# Interface edits in a minibinder against an Amycolatopsis protein

The surface that the binder covers consists mostly of β-strands, bordered by loops and a small part of a helix, and it mixes nonpolar side chains with polar and charged ones. It belongs to the target, a pyridoxamine 5'-phosphate oxidase family protein from Amycolatopsis. Every structure and binding effect described here is computed rather than measured.

Target sequence: MTDLRPLTPRECLDRLASQAVGRLAFSEHALPTVRPVNFVLHHGDIVVRTSAAGAIGRLSGEVVAFEVDDVEPAPATGWSVVVVGKAEAVTDAEELATLAGPRHPLWAHGERSRFLRIPIDMISGRMLRLAVADPVPGAAAS

Starting binder, 72 residues: MFFFFFENFYFESPHSFEVLLEFIRQGYRNLRELRRSGAASREEVREYARQLNEFARQFIEALRELERERRR

Predicted starting complex, target first:
């Protein structure tokens, strides 16, 4: 059994800011789909790079979930943060120029990138503590 | 066939009710696709619809409570 302890909104935002990879969850043909993606925080929103042809490129106007975590197997602790927001395609030319710039963390070599913005409309986070059996006398600590 | 519930979420923007409304709209679009495609059994589709209708009802009640407070 896992003990879950809620994070405050500030703790959630700090944890989100500490990561560069998350999981984007969305509906595809009425079924849940999850994809790992690189992301940044840009002016307080989550931004991911996507291709025009992919399923992620069709998400403008859709409510999506975005999850980041960091779980250590020893001492069996970690945390998870979930954001829910209505995704928006980035269409502003100045914003696109910044995001596609060669020094930007989301830069990719090649032709045109597309970007999806996920406002942090709703956020939840939890400290994770994996339940372990009490140690037997003489057992190695993990 | 899992319907996402938003227990223990902090609502961080004034658009949070718009987000919930769009989530409900997405749910009904998904329900129509499940009925059309046959991707889920009749019982699974009925359960999805029941959960979606219950979430929509709770959302409407939350809007009524918000409107009462705005009139005070």
């Amino acid at each position: 059994m896992t003990d879950l302890r809620p994070l405050t909104p500030r703790e959630c935002l700090d944890r989100l800011a500490s990561q560069a990879v998350g999981r984007l969850a969305f509906s595809e043909h009425a079924l849940p789909t999850v994809r790992p993606v690189n992301f940044v925080l840009h002016h307080g929103d989550i931004v991911v790079r996507t291709s025009a042809a992919g399923a992620i490129g069709r998400l403008s106007g859709e409510v999506v979930a975005f999850e980041v975590d960091d779980v250590e197997p020893a001492p069996a602790t970690g945390w998870s943060v979930v954001v829910v927001g209505k995704a928006e395609a980035v269409t502003d030319a100045e914003e696109l120029a910044t995001l596609a710039g060669p020094r930007h963390p989301l830069w990719a070599h090649g032709e045109r990138s597309r970007f999806l913005r996920i406002p942090i409309d709703m956020i939840s986070g939890r400290m994770l503590r994996l339940a372990v059996a009490d140690p037997v006398p003489g057992a190695a600590a993990s | 066939m899992f319907f996402f519930f938003f227990e223990n979420f902090y609502f961080e923007s004034p658009h949070s009710f718009e987000v919930l409304l769009e989530f409900i709209r997405q749910g009904y679009r998904n329900l129509r696709e499940l009925r059309r495609s046959g991707a889920a059994s009749r019982e699974e589709v009925r359960e999805y619809a029941r959960q979606l209708n219950e979430f929509a009802r709770q959302f409407i009640e939350a809007l009524r409570e918000l409107e009462r407070e705005r009139r005070r």

Each candidate applies its edits to the current lead, the best design so far, beginning with the starting binder.

## 1. E12L and H15R

E12L and H15R alter a loop ahead of the binder's first helix. The starting design has no reliable placement on the target, so the old residues have no assignable contacts. Assuming the binder acquires both edits, the complex is predicted to be more stable, and this candidate becomes the current lead.

L12 lies against target I123 and forms a backbone-to-backbone hydrogen bond with target D121, while R15 makes a salt bridge with that aspartate. Removing a negative charge and adding a positive one near an acidic residue probably helps, although the two effects cannot be separated.

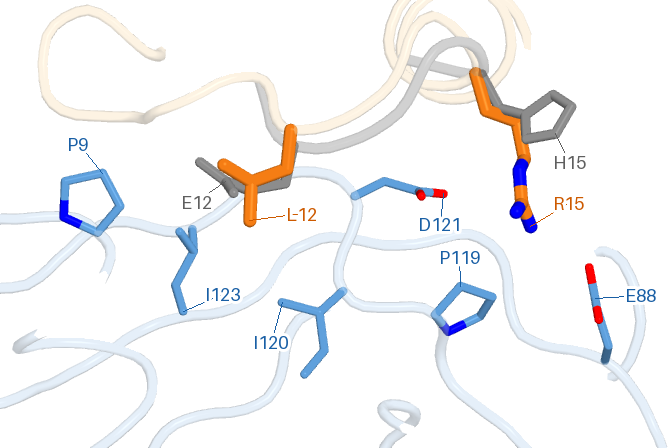
E12L and H15R near target D121 and I123, with old side chains gray, new ones orange and target residues blue. In every panel, a dashed line is a polar contact in that particular model; the text counts only contacts that most of the models share.

## 2. Y10L, F11M and N30W

Y10L and F11M fall in the loop, and N30W in the first helix. Y10 touches target T8, P9 and I123 and hydrogen-bonds to the backbones of target L7 and I123. F11 rests on target M122, and N30 hydrogen-bonds to target S27 and touches target A30.

It would seem that these edits leave predicted affinity lower, and the current lead stays. The candidate cannot be placed reliably. Bulky tryptophan may suit the polar site poorly, but either loop edit could contribute.

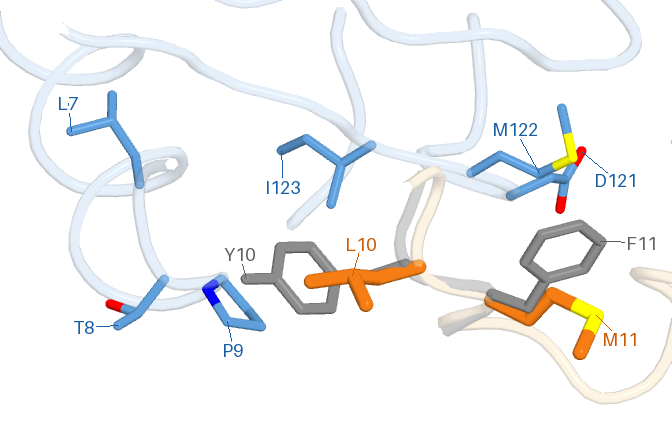
Y10L and F11M beside target L7, P9, M122 and I123.

## 3. Y10S, F11L and A56I

Y10S and F11L remove the loop's aromatic rings at target P9 and M122, respectively. A56I changes a second-helix residue with no lasting target contact. For these edits, computed binding is higher, and all three pass into the current lead.

S10 keeps the contact with target P9 and the backbone bond to target I123, L11 still meets target M122, and I56 stays off the interface. Binder F6 and V19 lose their packing against target M122. The contacts do not explain the gain, though they suggest that the tyrosine side chain is dispensable.

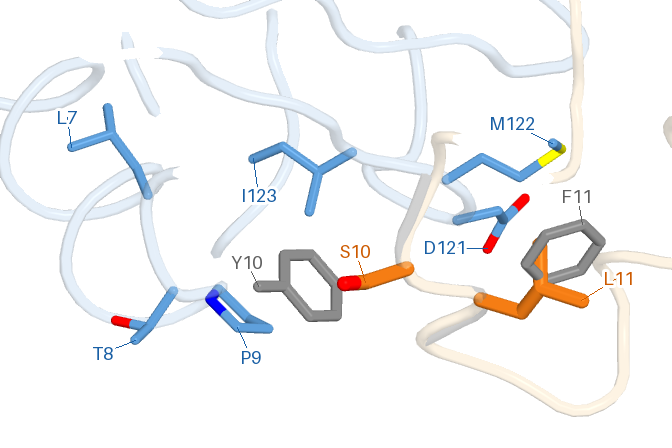
Y10S and F11L beside target L7, P9, M122 and I123.

## 4. L12F and R29V

L12F enlarges a loop residue that touches target P9 and I123 and pairs with the backbone of target D121. R29V removes the first helix's salt bridge to target E62. With both edits, the complex is expected to be much less stable, and neither is kept.

No dependable binding geometry emerges. Loss of the charge pair, crowding by the phenyl ring, or both could be responsible.

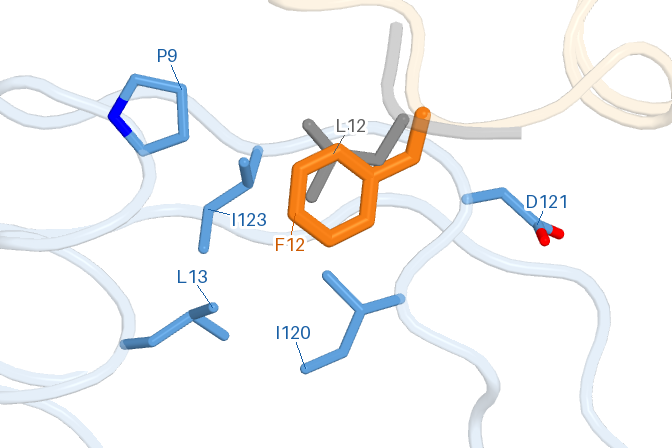
L12F among target P9, L13, D121 and I123.

## 5. N8T, L11N and S16Y

N8T and L11N change loop residues that hydrogen-bond to target S124 and cover target M122, respectively. S16Y replaces a first-helix serine bonded to the backbone of target D121. These edits would seem to leave modelled affinity far lower, and they are dropped.

The binder's position becomes uncertain. Asparagine is plausibly too polar for the methionine surface, and tyrosine may be too large for the serine's space.

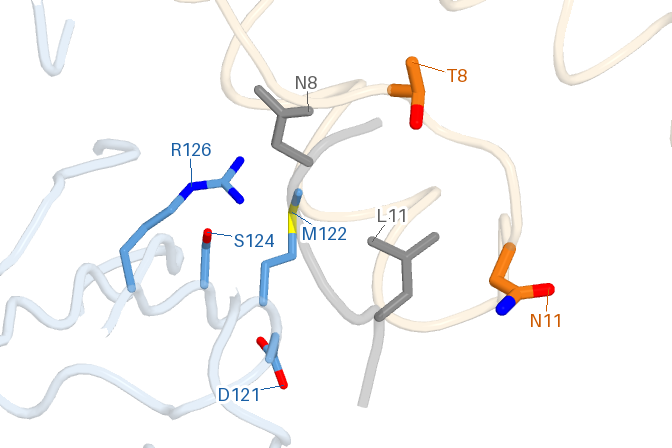
N8T and L11N, overlaid on the earlier pose, near target M122, S124 and R126.

## 6. S10Q, F23Y and R29Y

S10Q alters the loop at target P9 and I123, while F23Y and R29Y alter helix residues that meet target V63 and E62, respectively. For this combination, predicted binding is far lower, and the current lead is unchanged.

The model settles on no clear arrangement. The edits bring a hydroxyl to a nonpolar contact and remove a salt bridge, and either may be costly, as may the longer glutamine.

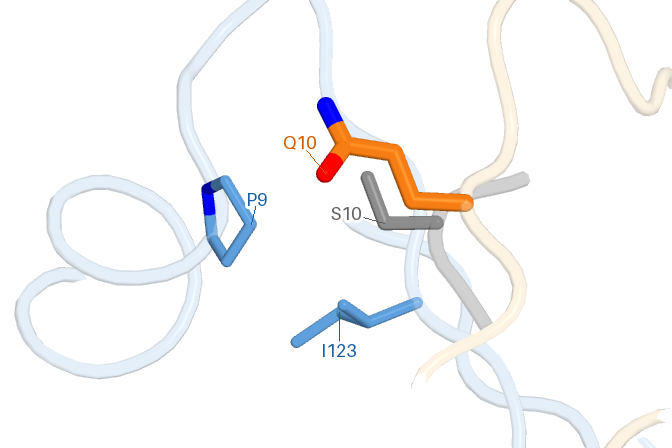
S10Q next to target P9 and I123.

## 7. S10Y and S16V

S10Y returns tyrosine to the loop site at target P9 and I123, and S16V removes the serine that bonds to the backbone of target D121. If the binder takes on both, the modelled complex will be less stable, so neither carries forward.

Y10 regains its contacts with target L7 and T8, and V16 touches target M122. Binder S13 and R15 gain hydrogen bonds to the backbones of target D121 and K86, while binder V19 leaves target G85. The added contacts do not account for the decline, although β-branched valine may fit poorly at the start of the helix.

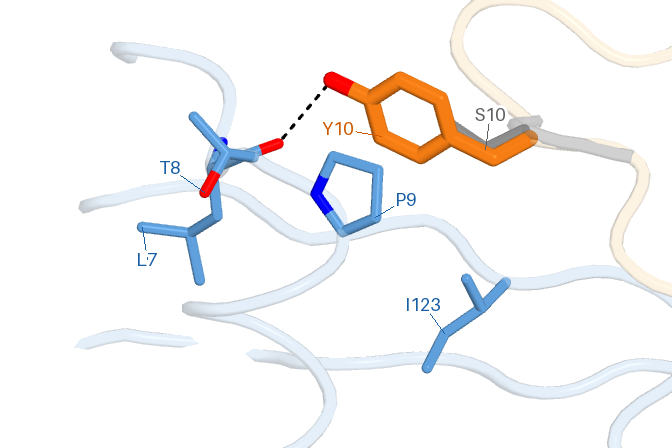
S10Y with target L7, T8, P9 and I123.

## 8. S10Y, R29A and N30R

S10Y, beside target P9, now comes with R29A and N30R, which replace the helix's partners for target E62 and S27. It appears that these edits leave computed affinity much lower, and the candidate is set aside.

New contacts cannot be assigned with confidence. An arginine one position along points in a different direction from the helix, so it may be unable to stand in for R29.

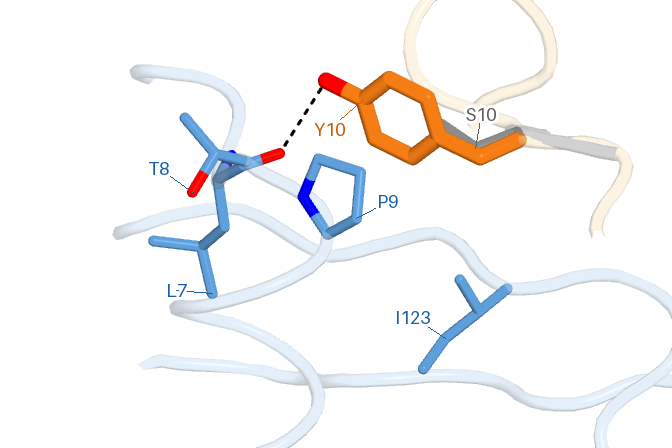
S10Y alongside target L7, T8, P9 and I123.

## 9. S10Y and R29L

S10Y enlarges the serine at target P9 and I123, and R29L puts a nonpolar residue in place of the arginine paired with target E62. For this pair, modelled binding is far lower, and the current lead stands.

Y10 again reaches target L7 and T8, whereas L29 finds no steady partner. The drop exceeds that of candidate 7, which shares S10Y, suggesting that the lost salt bridge matters.

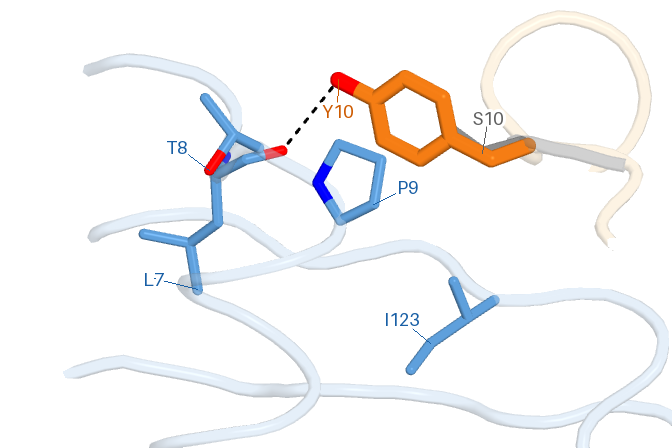
S10Y near target L7, T8, P9 and I123.

## 10. F23I and R29F

F23I and R29F both lie in the first helix, where F23 rests on target V63 and R29 pairs with target E62. Assuming both edits are made, the complex is predicted to be far less stable, and both are discarded.

The binding geometry is unresolved. Phenylalanine cannot supply the missing charge, and isoleucine may lack the reach of the ring it replaces.

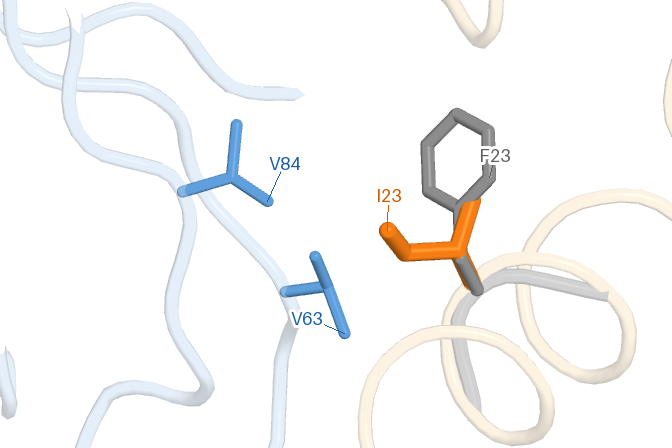
F23I, overlaid on the earlier pose, beside target V63 and V84.

## 11. F4M and Q26Y

F4M changes a loop residue lying on target V84 and M122. Q26Y replaces a helix glutamine that touches target E62 and V63 and hydrogen-bonds to the latter's backbone. It would seem that the pair leaves predicted affinity much lower, and it is not retained.

No trustworthy placement results. Tyrosine probably cannot reproduce the amide's hydrogen bond, and flexible methionine may cover the nonpolar patch less well.

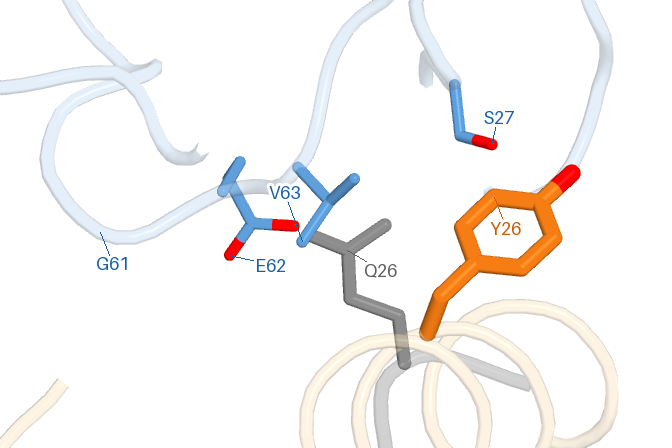
Q26Y, overlaid on the earlier pose, near target G61, E62 and V63.

## 12. R15L and E22R

R15L removes the loop's salt bridge to target D121, and E22R reverses the charge of a helix residue touching target V63 and K86. For these edits, binding is expected to be far lower, and the current lead remains.

The candidate has no well-defined position on the target. Electrostatics may be the cause, since one edit removes an attraction and the other places a positive charge near a lysine.

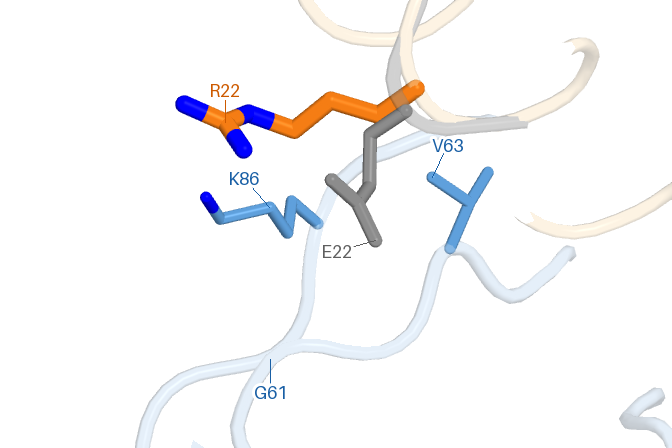
E22R, overlaid on the earlier pose, with target G61, V63 and K86.

## 13. R29E and N30Q

R29E reverses the charge facing target E62, and N30Q lengthens the helix amide at target S27 and A30. Once the binder acquires both, the computed complex will be less stable, and the edits go no further.

The binder shifts. E29 only grazes target A30, while Q30 keeps a hydrogen bond to target S27 and touches target P32. Binder V19 and F23 reach target V84, but binder N8 loses its bond to target S124, binder Q26 loses its packing, and binder E22 approaches the like-charged target E62. The rearrangement may partly offset the missing salt bridge.

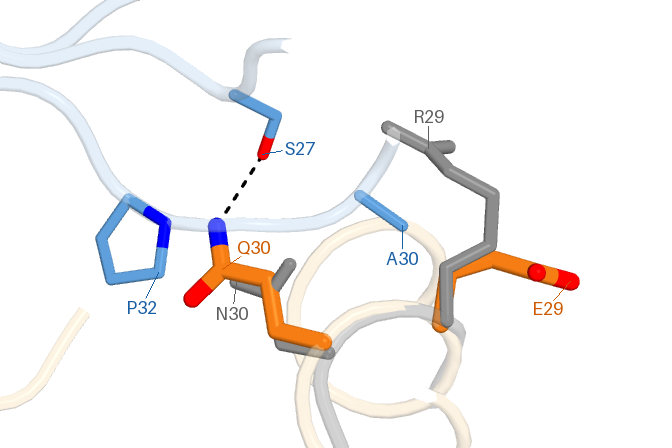
R29E and N30Q near target S27, A30 and P32, with the old binder overlaid on the new pose.

## 14. F6I and S16A

F6I changes a loop residue that only brushes target M122, and S16A removes the helix hydroxyl bonded to the backbone of target D121. These edits appear to leave predicted affinity far higher, and the candidate becomes the current lead.

I6 has no persistent contact, and A16 lightly touches target D121 and M122. Binder M1 gains a hydrogen bond to target S27, and binder S13 now pairs with the backbone of target D121. Small, helix-favoring alanine may let the adjacent loop settle against the strand. However, candidate 7 also gains the S13 bond, so that bond alone is insufficient, and F6I may share the credit.

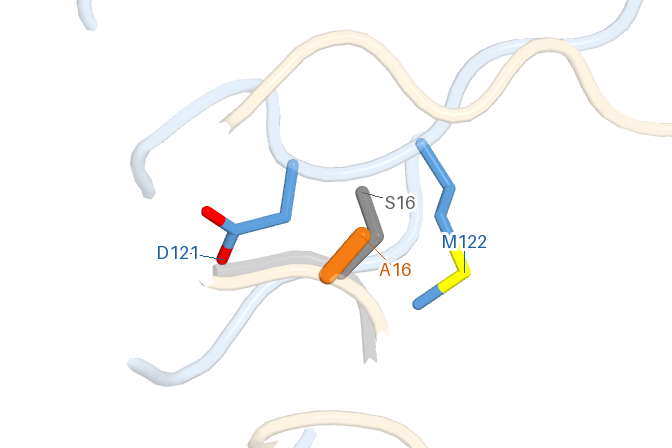
S16A beside target D121 and M122.

## 15. F2R, S10D and L34P

F2R replaces a loop ring lying on target A25, P32 and V34. S10D alters the residue paired with the backbone of target I123, and L34P changes a first-helix contact with target A30. For this set, computed binding is much lower, and none is kept.

R2 retains only target P32, D10 keeps the backbone bond and touches target P9, and P34 loses contact. The newly gained bonds from binder M1 and S13 disappear. Reduced nonpolar packing and helix distortion by proline are plausible causes.

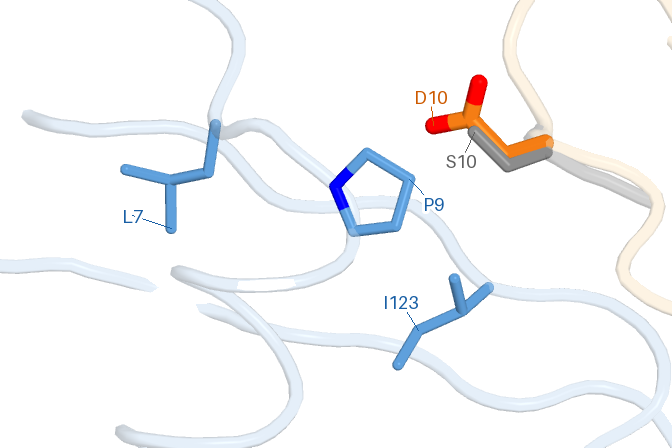
S10D with target L7, P9 and I123.

## 16. S13R, V19E and N30Y

S13R replaces the loop serine bonded to target D121. V19E changes a helix valine nestled among target V63, G85, K86, D121 and M122, and N30Y removes the amide bonded to target S27. Assuming the binder acquires all three, the complex is predicted to be far less stable, and the current lead is retained.

No reliable arrangement is found. Burying a carboxylate near target D121 is probably unfavorable, though the two bulkier replacements may also interfere.

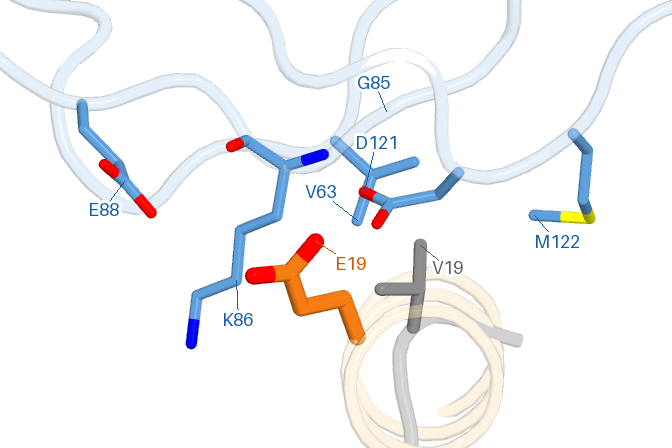
V19E, overlaid on the earlier pose, among target V63, K86, D121 and M122.

## The final design and what the target favors

The best design is candidate 14, which carries F6I, Y10S, F11L, E12L, H15R, S16A and A56I and is predicted to bind far better than the starting binder.

Final sequence: MFFFFIENFSLLSPRAFEVLLEFIRQGYRNLRELRRSGAASREEVREYARQLNEFIRQFIEALRELERERRR

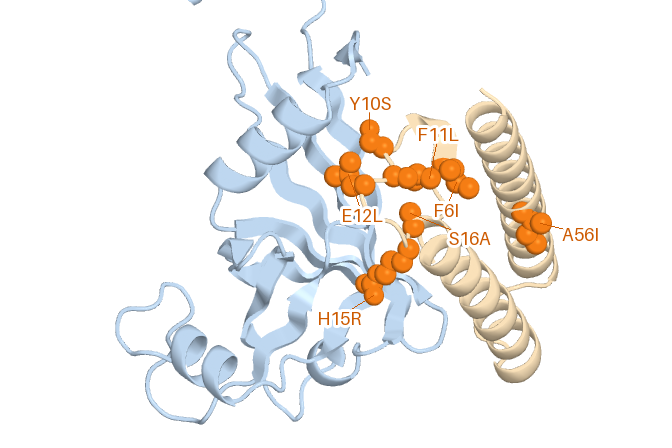
The whole final complex, with the target pale blue, the binder pale orange and side chains that differ from the start as orange spheres.

The predictions favor a binder loop that pairs with the target strand from D121 to S124, through the backbones of binder N8, S10, L12 and S13. Nonpolar side chains support it: binder F2 covers target A25, P32 and V34, binder F4 and F9 meet target V84, and binder L11 and L12 meet target M122 and I123. Small residues at binder positions 10 and 16 accompany the best results.

Along the first helix, the predictions favor nonpolar V19, L20 and F23 over the patch formed by target V63 and M122, and the amides Q26 and N30 for hydrogen bonds to the target's G61 and V63 backbone and to target S27. They also favor arginines at binder position 15, facing target E88 and D121, and position 29, facing target E62.

Changes to avoid include replacing either arginine, adding bulk at binder positions 10, 16, 26 or 30, putting charged or polar groups on the nonpolar contacts, and introducing proline into the helix. Because every candidate combines edits, each preference for a single position remains an inference.